# Recognizing a Mucoromycota glutaredoxin with a helical minibinder

A tyrosine within a Cys-Pro-Tyr-Cys motif is the landmark of this site on a glutaredoxin domain-containing protein from Mucoromycota. It sits in a helix, while nearby loops carry a second tyrosine, a lysine and an arginine.

Target sequence: MAAKIESEVQALIADNGIVVFSKTYCPYCTQAKKYLKELGVWDKVVVVELDERDDGSQVQNYLLQFTKQRTVPNIFIAQKHIGGCSDLLGLDKKELSDLLAKL

Starting minibinder, 93 residues: QDFIEKLANLMFEESPEGFEKFFEILLEYYKKDPKVFDILPELADRAEKLIEEKGSKIIKLMEQGIDILLSMKAEGEVNVELARKIFKSLLKQ

Folding the sequences together gives this model.
Amino acid sequence: MAAKIESEVQALIADNGIVVFSKTYCPYCTQAKKYLKELGVWDKVVVVELDERDDGSQVQNYLLQFTKQRTVPNIFIAQKHIGGCSDLLGLDKKELSDLLAKL
Amino acid sequence: QDFIEKLANLMFEESPEGFEKFFEILLEYYKKDPKVFDILPELADRAEKLIEEKGSKIIKLMEQGIDILLSMKAEGEVNVELARKIFKSLLKQ
Repeated sequence: MAAKIESEVQALIADNGIVVFSKTYCPYCTQAKKYLKELGVWDKVVVVELDERDDGSQVQNYLLQFTKQRTVPNIFIAQKHIGGCSDLLGLDKKELSDLLAKL
Repeated sequence: QDFIEKLANLMFEESPEGFEKFFEILLEYYKKDPKVFDILPELADRAEKLIEEKGSKIIKLMEQGIDILLSMKAEGEVNVELARKIFKSLLKQ
């Protein structure tokens, strides 16, 4: 139960350059995805739509425990927790360049 | 609190009218005191329990609306007019 959710979330983060925990109805998730496409890194992105999973609330609760962030989008780049949409858009050019170089 | 119970009772109505009143009350109170939204995590938890017990579509839509408000707050500012537009859109889906 909790150990399986933790293992899956950690594997997603470890195995993928960019992970976006998302909900399909959330406009901030749409905005974050659009920005990542504009950056040209969409081929590195895995999206997990929590509202399409039966265990989505359990995943979200684990993310809250792990990152202290309840909300979506919940974004990881190069295994680093970035945060939400405003955190992603707020990365300065150097921070963003350094993170993307690790991909 | 009595305010949380009033909102929970609107959840129990499981009606479009209850949905609309629920969010209008939240938005009206938010305009007076933004700290009212500190109750949103508890409201979301209550909605989740009711969804598990009843499987109600309208309560699922209410949880989605609460999630949107939480995301707006987390992104820095709650846009009341945008929120109203989104809530009307949720009811039509």

Every verdict on binding is a prediction drawn from a modeled interface, so structures and outcomes alike are computed rather than measured. Each mutant is made from, and compared with, the best design so far, called the incumbent.

## 1. Leu70→Glu

Leu70→Glu, in binder helix 4, improves predicted binding. The leucine only grazes target Arg70 and Thr71, whereas glutamate lies against the arginine and forms a salt bridge. That pairing probably outweighs a lost contact between binder Ile68 and target Cys26. The mutant becomes the incumbent.

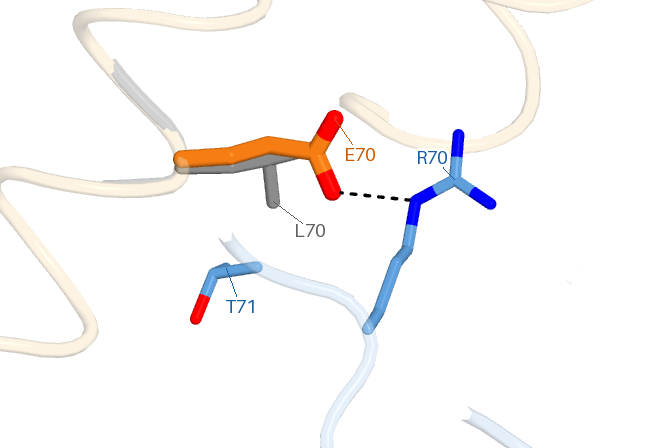
Leu70→Glu beside target Arg70 and Thr71, with the old side chain gray, the new one orange and target residues blue. Throughout, dashed lines are the polar contacts of just the one model drawn; a bond that most other predictions lack is treated as absent in the text.

## 2. Ala44→Ser/Glu75→His

With Ala44→Ser/Glu75→His, predicted binding is greatly reduced, and no reliable complex emerges. Binder Ala44, in helix 3, only brushes target Arg70. Binder Glu75, in helix 4, rests against target Tyr28, Cys85 and Ser86, hydrogen bonding to the backbone of the last two and to the serine hydroxyl. Disrupting this network is the likelier cause, though neither mutation is isolated.

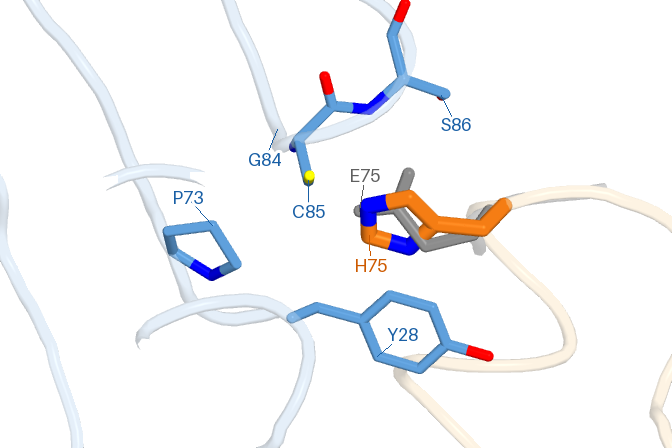
Glu75→His among target Tyr28, Cys85 and Ser86.

## 3. Ile68→Trp/Glu70→Lys

Ile68→Trp/Glu70→Lys sharply reduces predicted binding, leaving the binder's placement uncertain. Tryptophan may be too large where Ile68, in helix 4, meets target Tyr25 and Pro27. Lysine, meanwhile, would offer target Arg70 a like charge in place of a salt bridge.

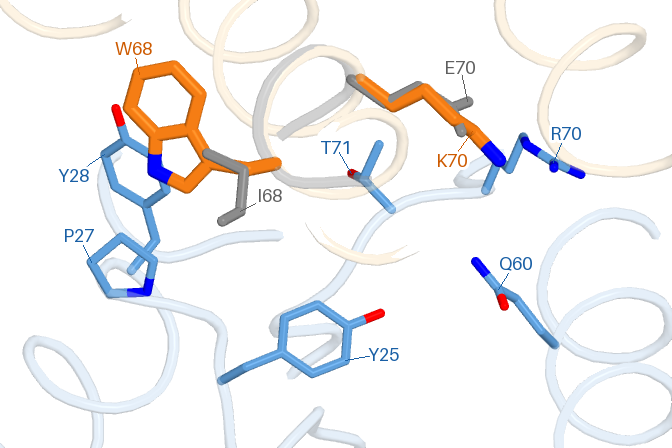
Ile68→Trp/Glu70→Lys laid onto the incumbent's pose, near target Tyr25, Pro27, Tyr28, Arg70 and Thr71.

## 4. Ala44→Leu/Glu48→Asp

The helix 3 pair Ala44→Leu/Glu48→Asp reduces predicted binding. The alanine's faint contact with target Arg70 and the glutamate's hydrogen bond to target Ser57 both disappear, and neither replacement finds a lasting partner. Aspartate may be too short, but the leucine could also be responsible.

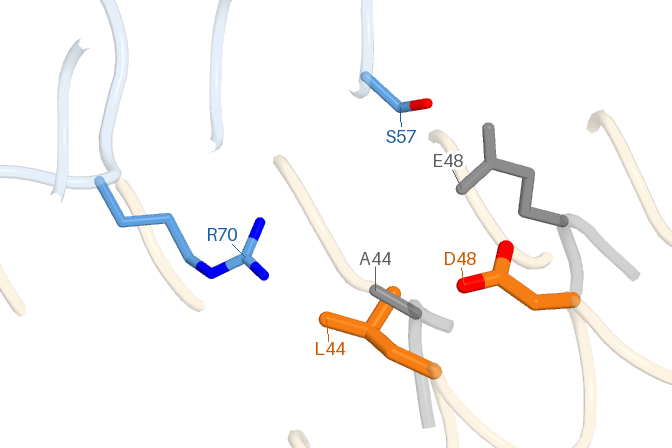
Ala44→Leu/Glu48→Asp with target Ser57 and Arg70.

## 5. Ser71→His

After Ser71→His, predicted binding is severely reduced. This small helix 4 serine nestles against target Tyr28 and hydrogen bonds to the backbone of target Val72. Histidine yields no dependable bound structure, plausibly because its ring cannot fit so near the target's main chain.

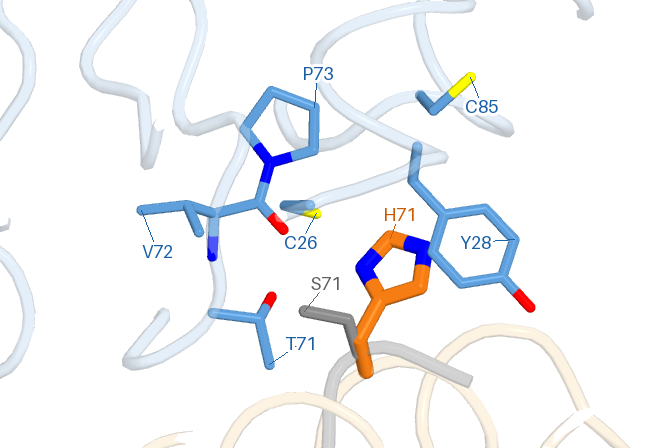
Ser71→His amid target Cys26, Tyr28, Thr71, Val72 and Pro73.

## 6. Ile86→Tyr

For Ile86→Tyr, in binder helix 5, predicted binding is improved. Isoleucine has no persistent contact with the target, but the longer tyrosine reaches target Pro27. Aromatic rings pair well with proline, which may explain the gain. Tyr86 joins Glu70 in the incumbent.

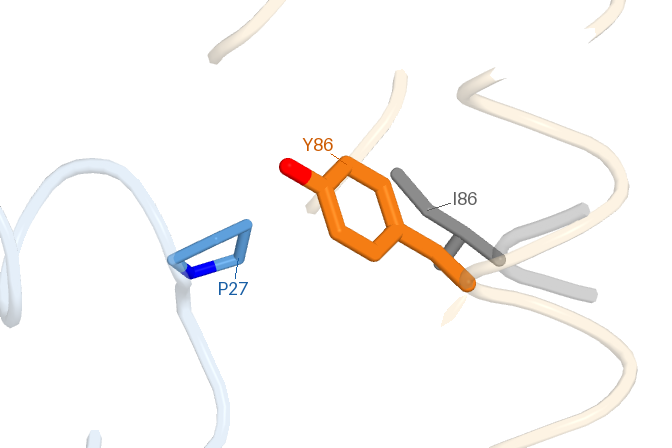
Ile86→Tyr next to target Pro27.

## 7. Glu70→Leu/Arg84→Glu

Combining the mutations Glu70→Leu/Arg84→Glu reduces predicted binding. The restored leucine trades the salt bridge for glancing contact with target Arg70 and Thr71. Binder position 84, in helix 5, engages the target in neither form, so suspicion falls on the leucine, without proof from this pair.

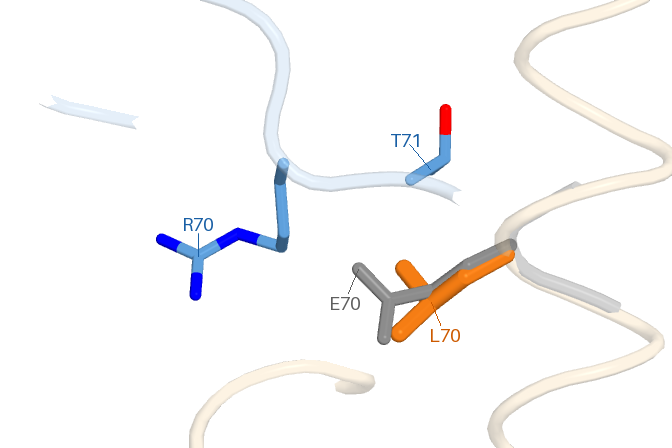
Glu70→Leu near target Arg70 and Thr71.

## 8. Glu70→Asp

Glu70→Asp gives reduced predicted binding. Aspartate keeps the charge but is one methylene shorter, and merely skims target Arg70 and Thr71 without a salt bridge. Binder Pro41 also loses its packing against that arginine, and binder Glu48 its bond to target Ser57. Reach appears to matter alongside charge.

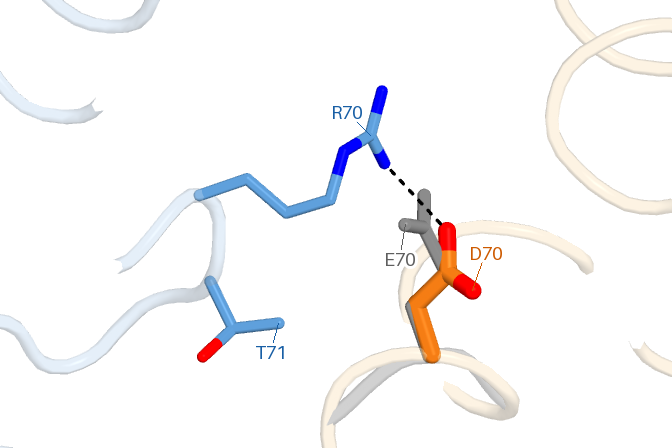
Glu70→Asp facing target Arg70 and Thr71.

## 9. Asp2→Glu/Glu75→Asn

In the Asp2→Glu/Glu75→Asn mutant, predicted binding is reduced. Asparagine preserves the packing and the bonds to the backbone of target Cys85 and Ser86, but lacks the charge and the bond to the serine hydroxyl. These losses are the probable cause, since binder position 2, in helix 1, has no stable target contact before or after.

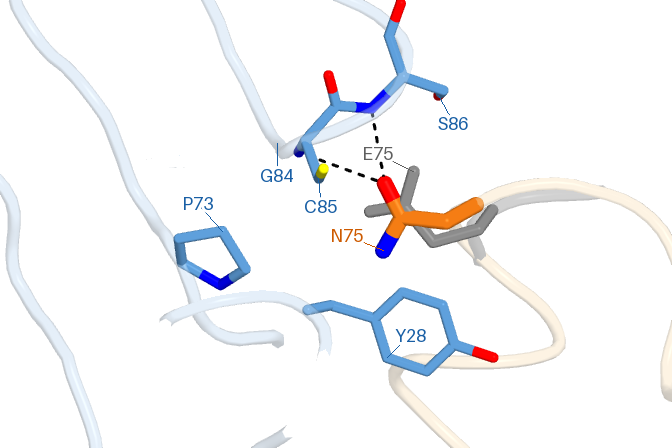
Glu75→Asn with target Tyr28, Cys85 and Ser86.

## 10. Glu70→Leu

On its own, Glu70→Leu reduces predicted binding. The salt bridge to target Arg70 again gives way to marginal contact. The reversion is thus enough to cause a decline without the Arg84→Glu of mutant 7.

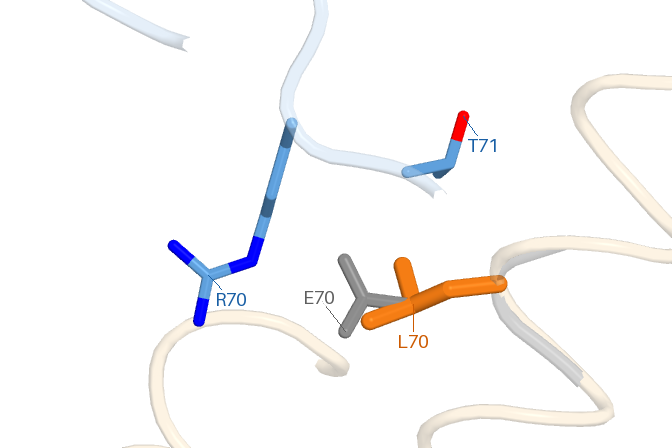
Glu70→Leu alongside target Arg70 and Thr71.

## 11. Gln64→Asp/Glu70→Tyr

Gln64→Asp/Glu70→Tyr leaves predicted binding greatly reduced, with no trustworthy docked arrangement. Binder Gln64, in helix 4, leans on target Tyr25, a ring that a short, charged aspartate may cover poorly. The new tyrosine cannot form a salt bridge with target Arg70. Either change could contribute.

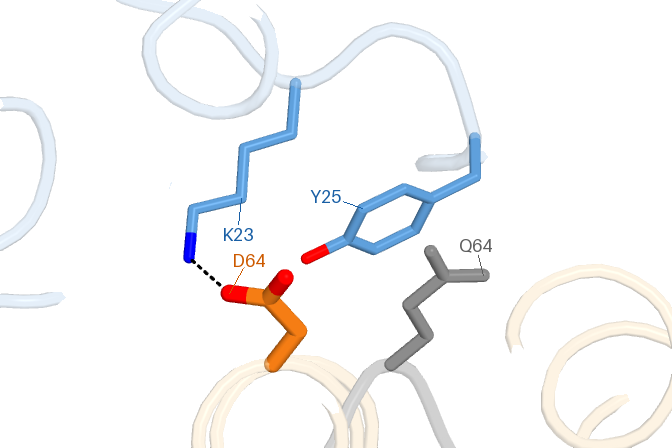
Gln64→Asp near target Lys23 and Tyr25.

## 12. Lys92→Asn

With Lys92→Asn, predicted binding is essentially unchanged. Neither side chain makes sustained target contact from this spot near the end of helix 5. The incumbent keeps its lysine.

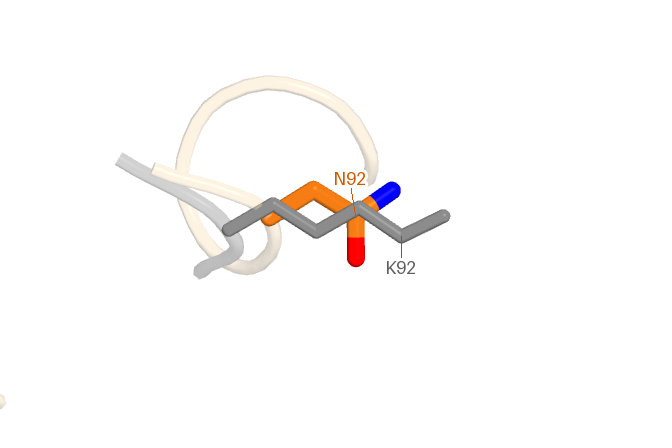
Lys92→Asn, with no target residue close enough to be drawn.

## 13. Glu70→Trp

Glu70→Trp strongly reduces predicted binding. The indole lies against target Arg70 and Thr71, but the salt bridge is gone, as are binder Pro41's packing against the arginine and binder Glu48's bond to target Ser57. Bulk seems a poor substitute for complementary charge here.

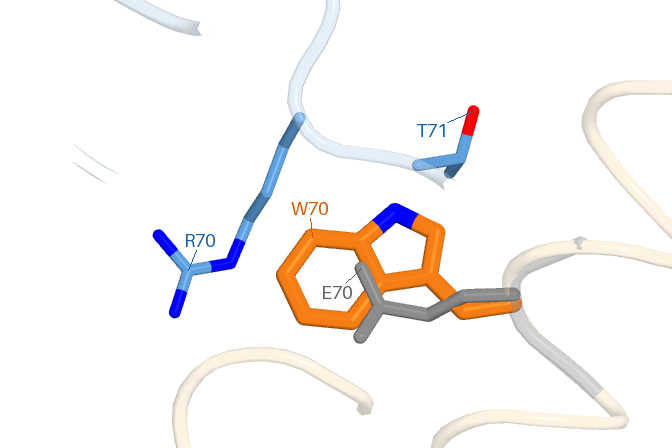
Glu70→Trp beside target Arg70 and Thr71.

## 14. Glu75→Pro

The Glu75→Pro mutant shows drastically reduced predicted binding and cannot be placed with confidence. Proline lacks the carboxylate that bonds to target Cys85 and Ser86, and it may also distort helix 4.

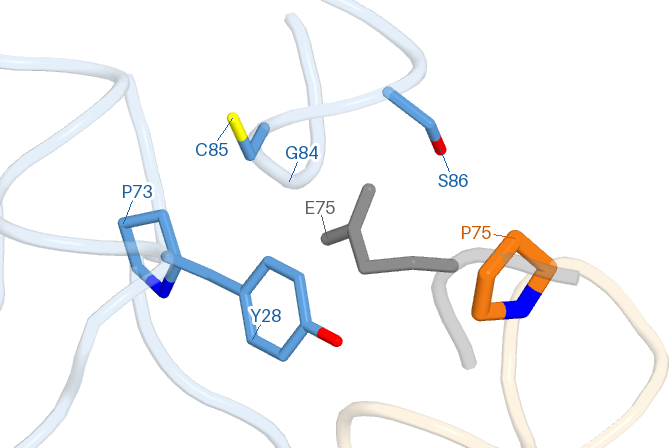
Glu75→Pro among target Tyr28, Cys85 and Ser86.

## 15. Ala44→Gln

Introducing Ala44→Gln reduces predicted binding. Glutamine gives up the alanine's light touch on target Arg70 and gains no regular partner. Binder Pro41's packing against that arginine and binder Glu48's bond to target Ser57 also vanish, suggesting that the larger residue shifts how helix 3 sits.

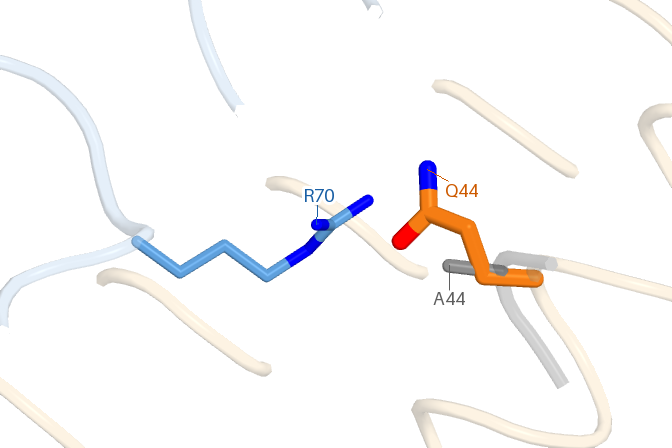
Ala44→Gln near target Arg70.

## 16. Glu63→Lys/Gln64→Met

With Glu63→Lys/Gln64→Met, in helix 4, predicted binding is improved, and both mutations enter the incumbent. Methionine rests on target Tyr25 as glutamine does, and its less polar chain may suit the ring better. Yet binder position 63, previously disengaged, now puts a positive charge near target Lys23, and binder Glu48 loses its bond to target Ser57. The contacts do not readily explain the gain, and neither mutation can be credited alone.

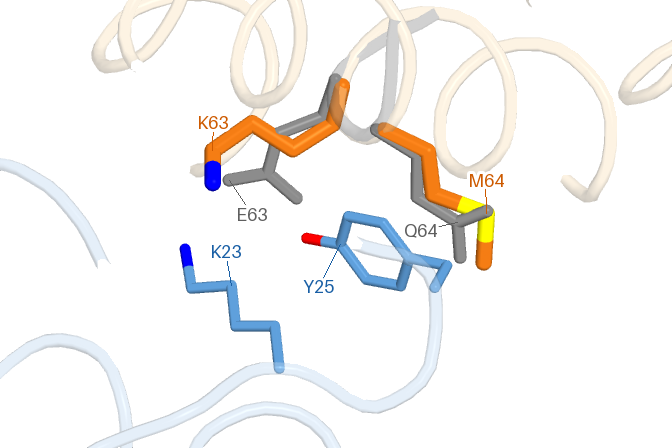
Glu63→Lys/Gln64→Met with target Lys23 and Tyr25.

## 17. Glu75→Trp/Tyr86→Trp

Glu75→Trp/Tyr86→Trp greatly reduces predicted binding, and no convincing complex results. One tryptophan replaces the acid bonded to target Cys85 and Ser86, and the other enlarges the ring that meets target Pro27. Earlier mutants point toward binder position 75, but the two effects are not separated.

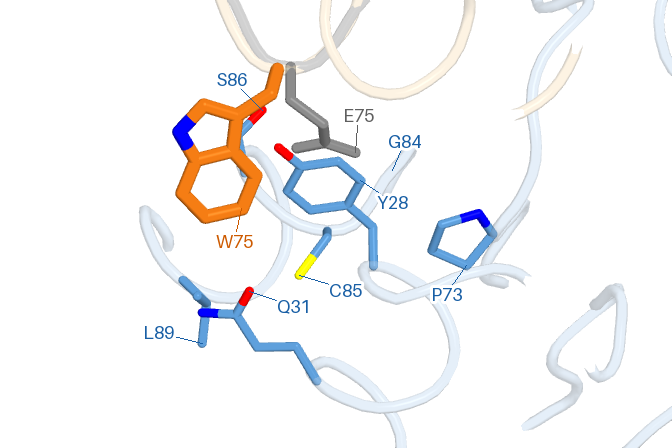
Glu75→Trp amid target Tyr28, Gln31, Cys85, Ser86 and Leu89.

## What the target asks of a binder

The best design is mutant 16, which carries Glu63→Lys/Gln64→Met/Leu70→Glu/Ile86→Tyr. Its predicted binding is greatly improved over the start, and its interface is modeled with confidence.

Final sequence: QDFIEKLANLMFEESPEGFEKFFEILLEYYKKDPKVFDILPELADRAEKLIEEKGSKIIKLMKMGIDILESMKAEGEVNVELARKYFKSLLKQ

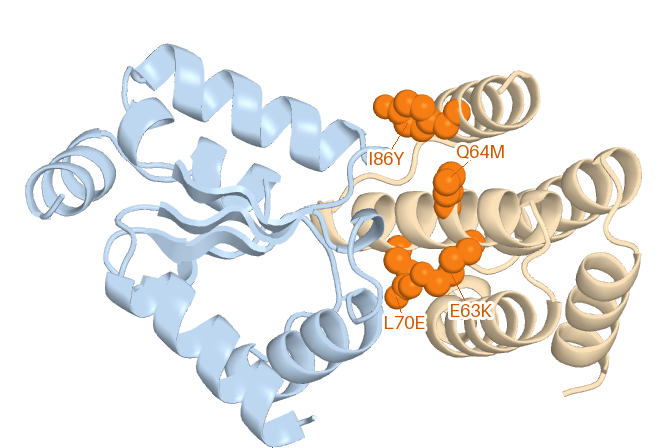
The final complex, with the target pale blue, the binder pale orange and side chains that differ from the start as orange spheres.

The predictions favor well-placed acids along binder helix 4. Glu70 pairs with target Arg70, which binder Asp45 and Pro41 also hold from helix 3. Binder Glu75 hydrogen bonds to target Cys85 and Ser86, and every mutant replacing it fares worse. Binder Asp67, never varied, links target Lys23 and Tyr25.

Around these acids, the favored design covers the target's rings: binder Met64 meets Tyr25, binder Ile68 and the aromatic Tyr86 meet Pro27, and binder Ser71 and Met72 meet Tyr28. Small side chains appear preferable at binder positions 44 and 71.

The predictions argue against shortening or neutralizing Glu70, replacing Glu75, and adding bulk at Ala44 or Ser71. Trp68 and Asp64 are also suspect, although each appears only together with the loss of Glu70.